Tuning a nanobody against PqqD

We start with a nanobody that lays its CDR3 loop along a strand of its target, coenzyme PQQ synthesis protein D (PqqD) from Cytophagales.

The target sequence is: MDFTATTRIKLTGSQSSSVLGNETIVLNYEVGNYYELNEIGSFIWSLIQTNGEMTVGDIETKLLDEFDVEQEVCREELTEFLNHLLNEKLIETVE

The starting nanobody is: EVQLVESGGGVVQPGGSLRLSCAASGFTFSNRNMYWYRQAAGIERELIASINGGGTAYYADSVKGRFTISRDNSENTMYLQMNSLRAEDTGLYYCVKPGDSTGRFSVLPLVWGQGTLVTVSS

Computed backbone of the complex, before any changes:
């Protein structure tokens, strides 16, 4: 899926997460699948978790502020990451 | 083919100690985060300890101060030293790794061993 800066995202209701060190482990408890998010993935996850719902543009802005990443690389990596979360039913888009 | 083989489980009395091992093969062990999970009957799996490739360890509050995770990268083996065991530590203990991937932003499914049973009872 291609995202726009105004696409809104939230966590699905059927997951739980734990943080240990710089990583987050996420469980989709409807399917029983476990996933590791690395440091940057954990940062994105915690942003959405804390705010409840965010636009892709706001997530990108927070990433550029927090990490020394070139914008086009950030957008490419963020798009791949969010599509992985969508495919695993860990996030969903909001209309 | 990735293999994670746990051993060292058994029956022990409260206050006792056990040392679990996880023999790893089929991937580059030395640069991987590794995890111990446990599962008591009828409840969800609990992440109890992690160790990164450099040997830095983190623990869940439920085991902090009693359990020590370590690794020997030359033997492709992770360990869990469990001291001051309690009845609530009874469960199936899993060696776990993330899947392989590249990129700065990652979400990786976990790969699980078969588990080794620890029973703490008098």
């Amino acid at each position: 899926m291609d995202f726009t800066a105004t696409t809104r995202i939230k966590l699905t209701g059927s997951q739980s997460s734990s943080v240990l060190g710089n990583e987050t482990i996420v469980l989709n408890y409807e399917v029983g699948n476990y996933y590791e998010l690395n440091e940057i993935g954990s940062f994105i996850w915690s942003l959405i978790q804390t705010n409840g719902e965010m636009t892709v543009g706001d997530i990108e802005t927070k990433l550029l502020d927090e990490f020394d990443v070139e914008q086009e690389v950030c957008r490419e990596e963020l798009t791949e990451f969010l599509n992985h979360l969508l495919n695993e039913k860990l996030i969903e888009t909001v209309e | 083919e990735v293999q994670l083989v746990e051993s060292g489980g058994g029956v022990v009395q409260p206050g006792g100690s056990l040392r679990l091992s996880c023999a790893a093969s089929g991937f580059t062990f030395s640069n991987r985060n590794m995890y111990w999970y446990r599962q008591a009957a009828g409840i969800e799996r609990e992440l109890i300890a992690s160790i990164n490739g450099g040997g830095t360890a983190y623990y869940a509050d439920s085991v902090k101060g009693r359990f020590t995770i370590s690794r020997d990268n030359s033997e492709n083996t992770m360990y869990l030293q469990m001291n001051s065991l309690r009845a609530e530590d009874t469960g199936l203990y899993y060696c776990v790794k993330p899947g392989d991937s590249t990129g700065r932003f990652s979400v990786l499914p976990l790969v699980w061993g078969q588990g080794t049973l620890v029973t703490v009872s008098s």

Every structure here is predicted, and every effect on binding reflects a model's assessment of the interface, not a measurement. Residues are numbered sequentially along each chain, without an antibody numbering scheme.

In CDR3, S106, L108 and L110 pair their backbones with target N38, E36 and Y34, while F105 and V107 reach toward the target's helices. Binder N33 and Y35, in CDR1, hydrogen-bond to target E36. CDR2 lies over target L20, and framework residues gather around target Y34. Both chains have an N33 and a Y35, so keep an eye on which is meant.

Trial 1 makes two mutations in the nanobody, N33R/S50W. Binder N33 hydrogen-bonds to target E36, and S50 rests against target L20. Predicted affinity decreases, and the starting design remains the current lead. The model cannot place this variant reliably, so there are no new contacts to read. Two much larger side chains may crowd the interface, but we cannot separate their effects.

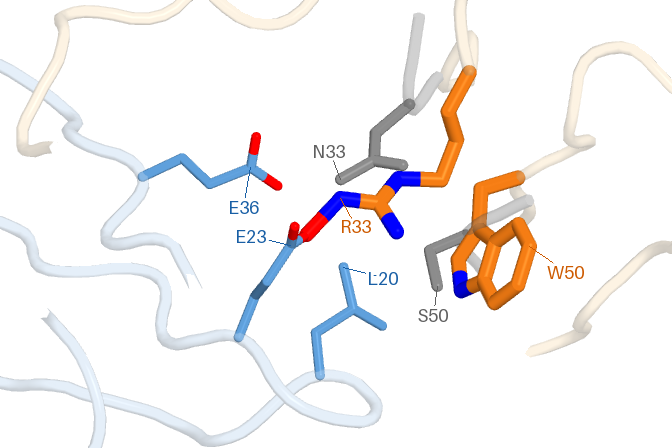
N33R/S50W near target L20, E23 and E36, with old side chains in gray, new ones in orange and target residues in blue. Each close-up shows one of several predicted models, with close polar atoms joined by dashes; the text follows the consensus of the predictions, so the two can differ.

Trial 2 is L108T, at a CDR3 residue whose backbone pairs with that of target E36. Predicted affinity increases, and T108 is carried forward. Threonine makes the same backbone hydrogen bond, so the contacts do not explain the gain. One possibility is that its beta-branched side chain suits the extended shape needed for strand pairing.

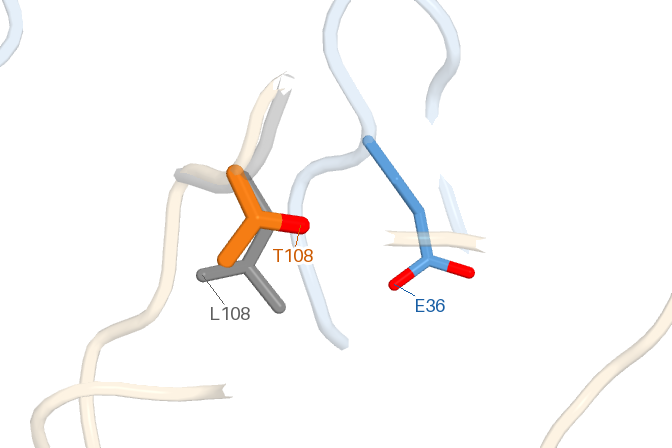
L108T beside target E36.

Trial 3 moves one residue back, to V107W. The valine nestles among target Y35, L37, F81, H84 and L85. The calculation strongly disfavors this mutation, and we keep valine. No dependable pose emerges, but the likely difficulty is size: tryptophan brings a double ring to a hollow that surrounds a small side chain.

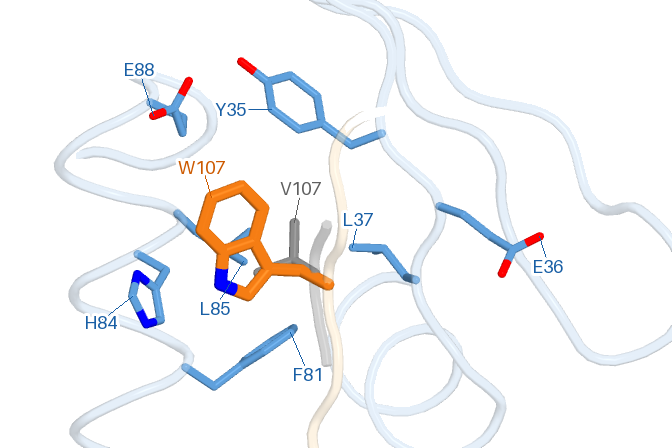
V107W with target Y35, L37, F81, H84 and L85.

In trial 4, V107H replaces the same valine in its mostly hydrophobic surroundings. Predicted affinity decreases sharply, leaving the current lead as it is. Again the model cannot settle on a placement. Histidine is smaller than tryptophan, yet still bulkier and more polar than valine, so together these trials suggest a site suited to a compact, nonpolar group.

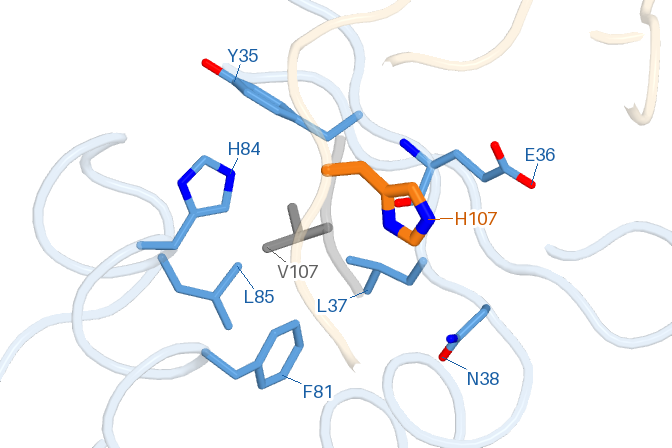
V107H among target Y35, L37, F81, H84 and L85.

Trial 5 is G103E, at a CDR3 glycine that only grazes target N38 and E77. Predicted affinity is essentially unchanged, and glycine stays. The new glutamate lies near the like charge of target E80, and binder R104 loses a backbone hydrogen bond to target E77. Both look unhelpful, so perhaps this edge of the interface is exposed enough to absorb them.

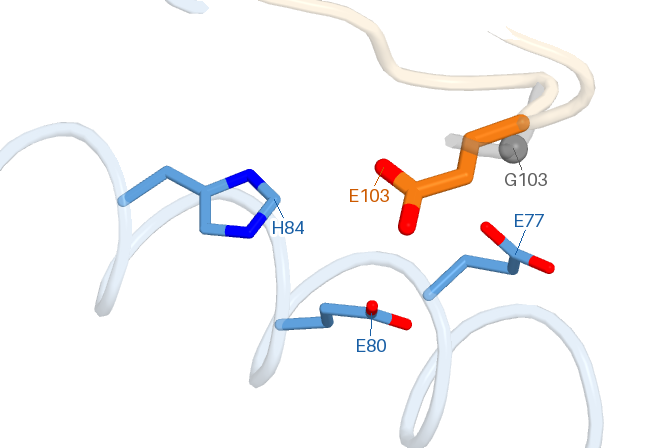
G103E alongside target E77, E80 and H84.

Trial 6, P109L, replaces a CDR3 proline that leans on target Y35. This mutation is favored by the calculation, and L109 joins T108 in the current lead. Leucine keeps the contact with target Y35 and also reaches target N33. It may offer a better hydrophobic surface to the tyrosine, or removing proline's ring may let the paired backbone settle more comfortably.

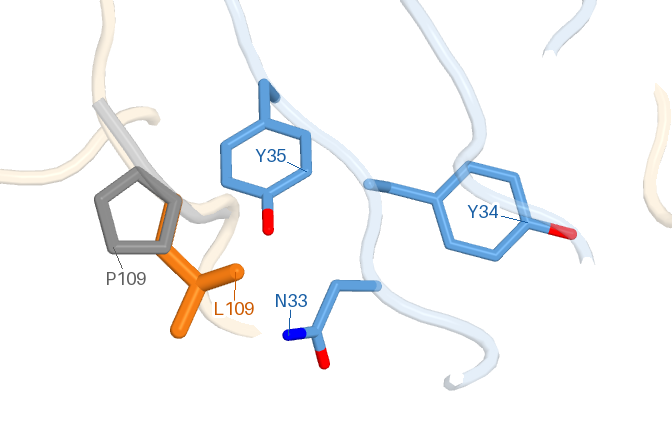
P109L against target N33, Y34 and Y35.

Trial 7 is T102V, where the binder's threonine makes only glancing contact with target E80. The calculation finds little to choose between them, so T102 remains. Valine has no consistent contact with the target. Exchanging a hydroxyl for a methyl probably matters little this far out on the loop.

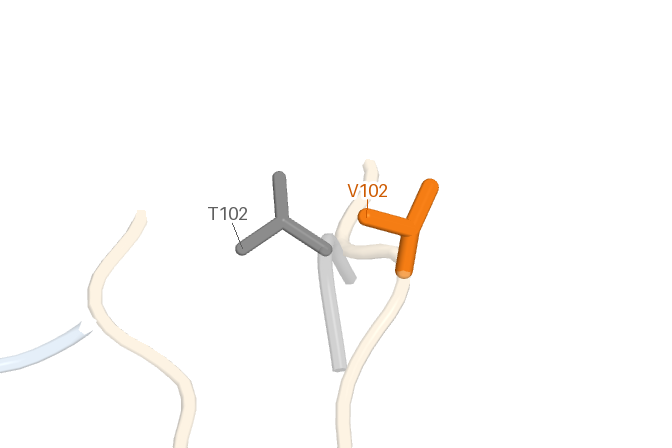
T102V, with no target residue near enough to be drawn.

Trial 8 combines R104Y/F105N. Binder R104 hydrogen-bonds through its backbone to target N38 and E77, while F105 sits in a pocket lined by target I40, I44, L63, C74, E77, L78 and F81. There is a large decrease in predicted affinity, and neither mutation is kept. Y104 preserves the backbone bonds and lies against target V73 and E77. N105 hydrogen-bonds to the backbone of target E77 but no longer reaches L63, C74 or L78, and binder S106 loses its packing against target N38. An underfilled hydrophobic pocket is a plausible cause, although this pair does not isolate it.

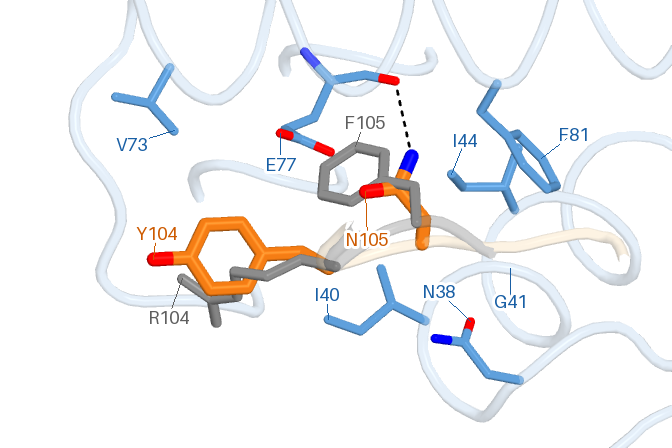
R104Y/F105N with target N38, I40, I44, V73, E77 and F81.

Trial 9 takes us to CDR1 with Y35L. The binder's tyrosine touches target I25 and E36 and hydrogen-bonds to that glutamate. The mutation is heavily disfavored by the calculation, so tyrosine stays. Leucine merely brushes target I25, and the hydrogen bond is gone. It seems to lack the reach and the polar tip that this spot calls for.

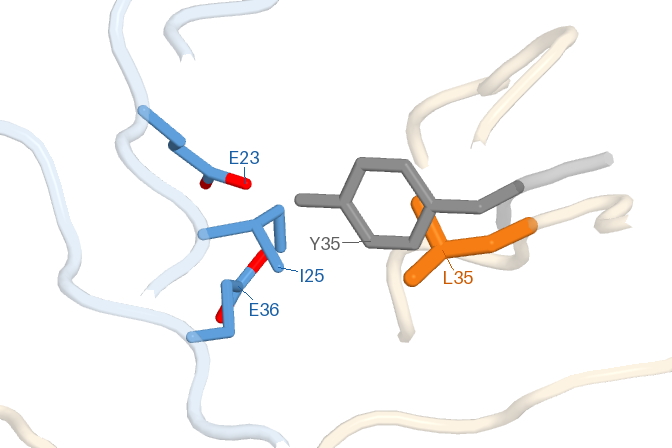
Binder Y35L near target E23, I25 and E36.

Trial 10 is T108S/L109E. In the current lead, T108 pairs with the backbone of target E36, and L109 contacts target N33 and Y35. Predicted affinity decreases, and the pair is set aside. Serine retains the backbone bond, while glutamate keeps both neighbors and adds a hydrogen bond to target N33, so the contacts alone would not warn us. Losing threonine's branch or placing a charge against an aromatic ring could each be responsible.

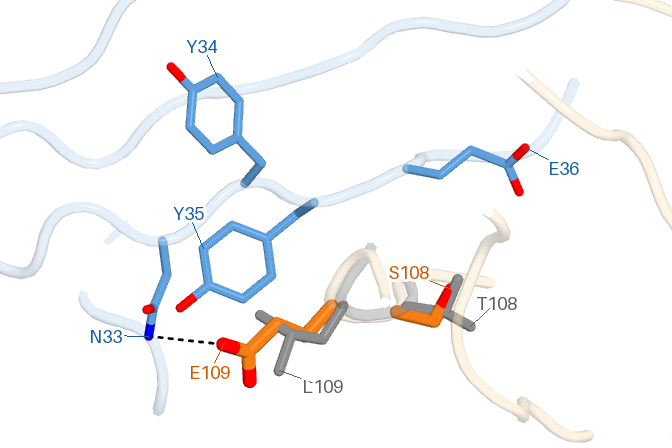
T108S/L109E along target N33, Y34, Y35 and E36.

Trial 11, F105H, changes only the phenylalanine in the pocket between the target's helices. Predicted affinity decreases steeply, and F105 is retained. Histidine loses the pocket contacts and instead makes a backbone hydrogen bond to target N38. Its neighbors shift too: binder R104 gains a salt bridge to target E77 and S106 meets target F81, but both give up backbone hydrogen bonds. The polar ring apparently makes a poor anchor in this greasy pocket.

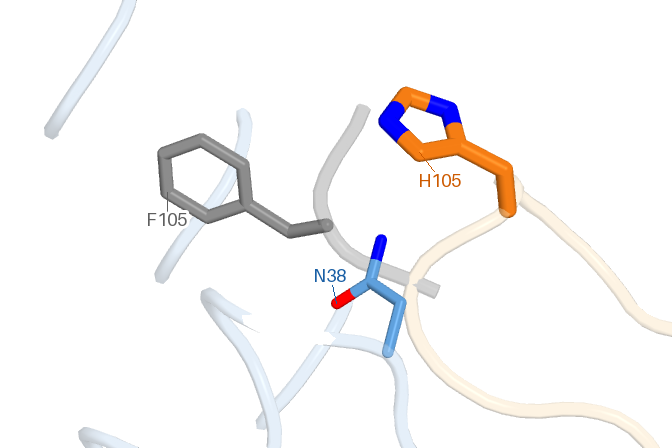
F105H near target N38, with the old binder laid onto the new pose.

Trial 12 pairs S50W/P98Y. Binder S50 now only skims target L20, and P98 rests against target E36. The calculation disfavors the combination, and the current lead stands. W50 finds no stable partner, while Y98 contacts target I25 and E36. Meanwhile, binder N33 loses hydrogen bonds to target E23 and E36, and binder Y35 comes away from target I25. The added bulk may be displacing CDR1. S50W has now appeared in two disfavored pairs, though neither tests it alone.

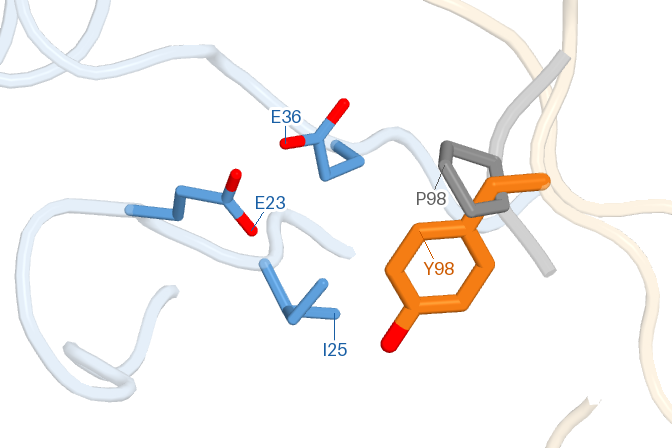
P98Y beside target E23, I25 and E36.

In trial 13, L109V shortens the leucine that touches target N33 and Y35. Predicted affinity holds about level, and we continue with leucine. Valine contacts target Y35 but not N33. This suggests that reaching target N33 matters little, and that leucine's earlier gain has more to do with replacing proline by an ordinary hydrophobic residue.

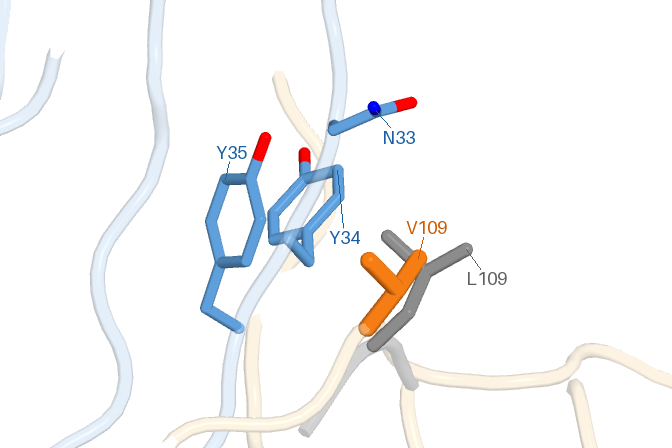
L109V next to target N33, Y34 and Y35.

Trial 14 is F105T, replacing the ring that reaches across the pocket to target L63, C74 and L78. The result is a decrease in predicted affinity, so phenylalanine stays. Threonine touches only target I40 and F81, and binder S106 trades packing against target N38 for a hydrogen bond. Its methyl group may preserve a little hydrophobic contact, which could explain why it fares less badly than histidine, but much of the pocket is probably left empty.

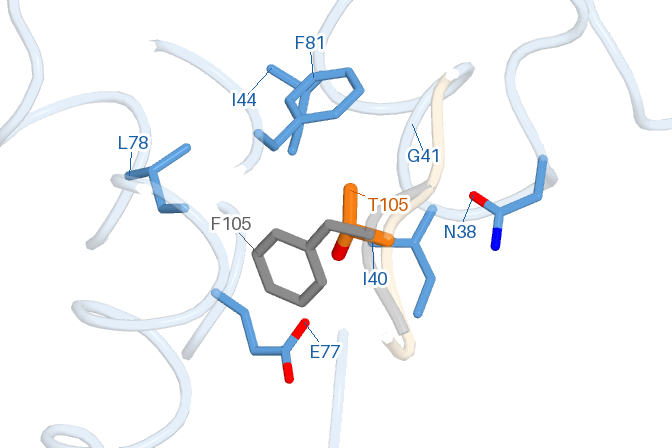
F105T with target I40, I44, E77, L78 and F81.

Trial 15 makes Y58N/F105M. Binder Y58, in CDR2, lies over target L20 and G21, and F105 occupies the helical pocket. The calculation shows no clear preference, and neither mutation is adopted. N58 keeps both of the tyrosine's contacts. M105 reaches target I40, I44, E77, L78 and F81, while binder S106 again exchanges packing for a hydrogen bond at target N38. Long, nonpolar methionine seems a reasonable substitute for the ring, although the two mutations could be offsetting each other.

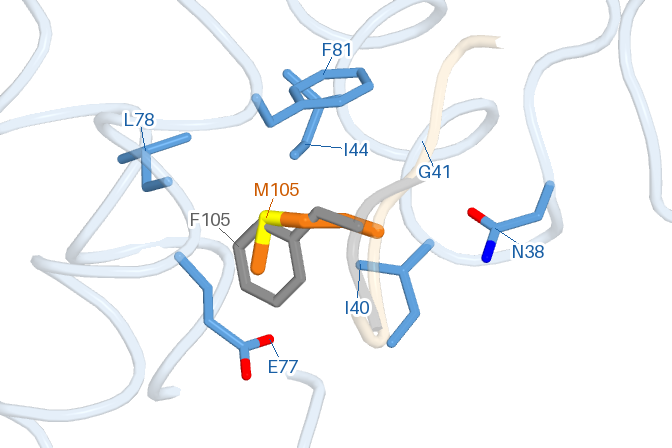
F105M among target I40, I44, E77, L78 and F81.

Trial 16 is Y59F/L110F. Binder Y59 hardly reaches target L20, whereas L110 contacts target I25, Y34, Y35 and E36 and pairs its backbone with Y34. Predicted affinity increases, and both mutations enter the current lead. F59 has no lasting target contact, and F110 keeps the leucine's partners and backbone bond. Nearby, binder Y35 shifts its packing from target E36 to L20, and binder N33 loses its hydrogen bond to target E23. A larger ring at 110 may cover the target's strands more fully, but neither mutation is tested alone, so the credit belongs to the pair.

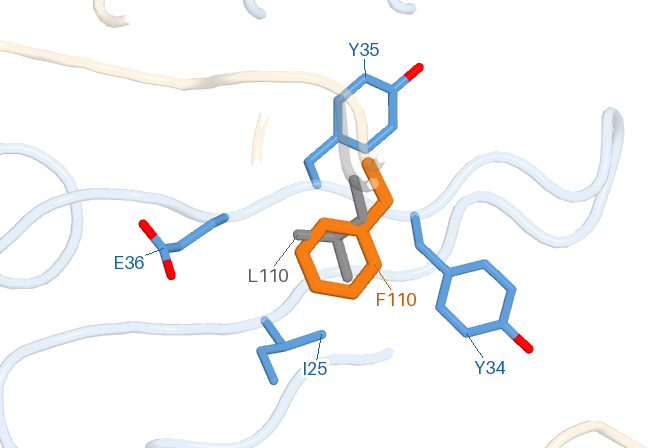
L110F against target I25, Y34, Y35 and E36.

Trial 17, S106Y, changes a serine that sits against target N38 and holds it through backbone hydrogen bonds. The calculation strongly disfavors it, and serine remains. Tyrosine keeps all of those contacts, so they do not account for the loss. Perhaps a large ring strains the loop between F105 and V107.

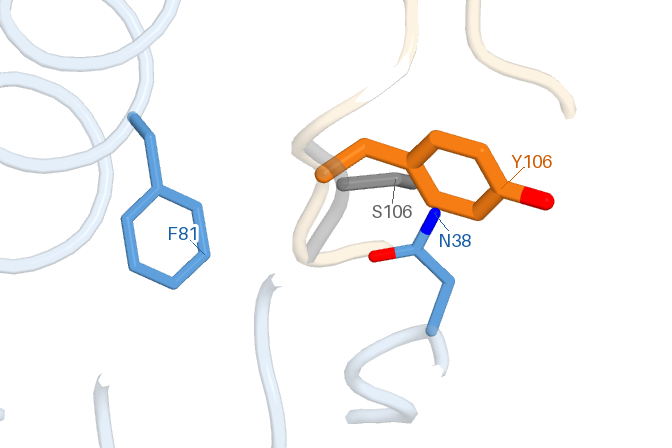
S106Y near target N38 and F81.

Trial 18 is Y35H in the binder. This tyrosine now lies against target L20 and I25 and still hydrogen-bonds to target E36. Predicted affinity decreases greatly, and the current lead is unchanged. Histidine makes only faint contact with target L20 and E36, without the hydrogen bond. As with leucine, the likely reason is that a shorter side chain cannot both cover the hydrophobic patch and bond to the glutamate.

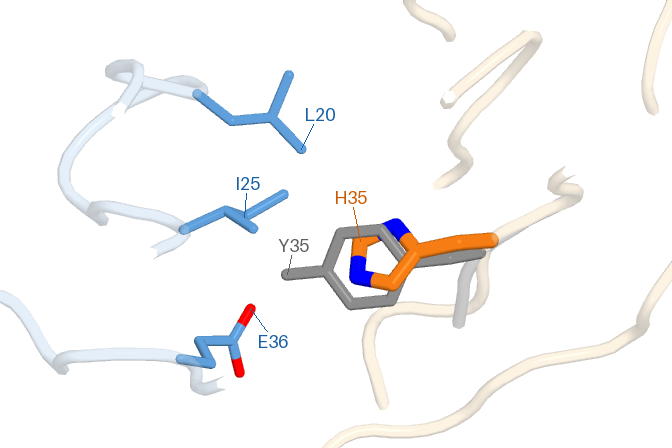
Binder Y35H with target L20, I25 and E36.

The best design overall therefore carries Y59F/L108T/P109L/L110F. The calculation favors it by a wide margin over the starting nanobody, and its interface is predicted with confidence.

Its sequence is: EVQLVESGGGVVQPGGSLRLSCAASGFTFSNRNMYWYRQAAGIERELIASINGGGTAYFADSVKGRFTISRDNSENTMYLQMNSLRAEDTGLYYCVKPGDSTGRFSVTLFVWGQGTLVTVSS

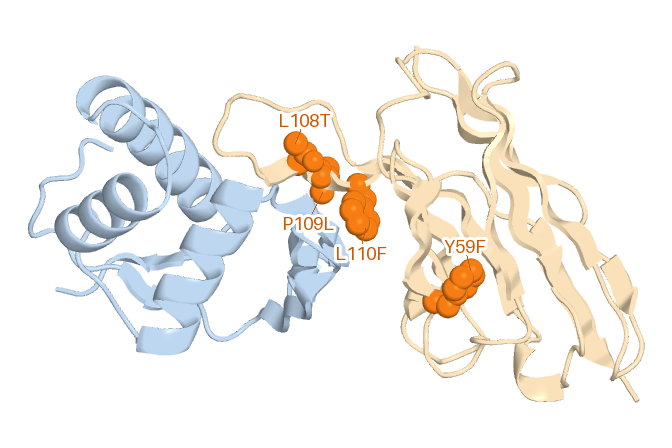
The whole final complex, with the target in pale blue, the binder in pale orange and the side chains of Y59F/L108T/P109L/L110F as orange spheres.

So what does this target want from a binder? The predictions favor a CDR3 that pairs its backbone with target Y34, E36 and N38 and sets hydrophobic anchors beside that strand. Binder position 105 calls for a large nonpolar side chain, with phenylalanine the best supported and methionine a possible alternative. Position 107 suits compact valine, and between them small serine is much preferred to tyrosine.

Further along the binder, the predictions favor threonine at 108 and leucine or valine at 109, against target Y35. Phenylalanine at 110 is favored when it comes with F59. In CDR1, they favor keeping tyrosine at 35, which covers target L20 and I25 while hydrogen-bonding to target E36. Binder positions 102 and 103 appear indifferent to the mutations tried.

The predictions argue against small or polar residues at binder position 105, rings at 106 or 107, and shorter side chains at 35. With less certainty, since these mutations come in pairs, they also discourage extra bulk around binder positions 33, 50 and 98, and serine at 108 together with glutamate at 109. Several disfavored variants gain a hydrogen bond or a salt bridge, so for predicted affinity, a new polar contact seems to be worth less than keeping the hydrophobic anchors well seated.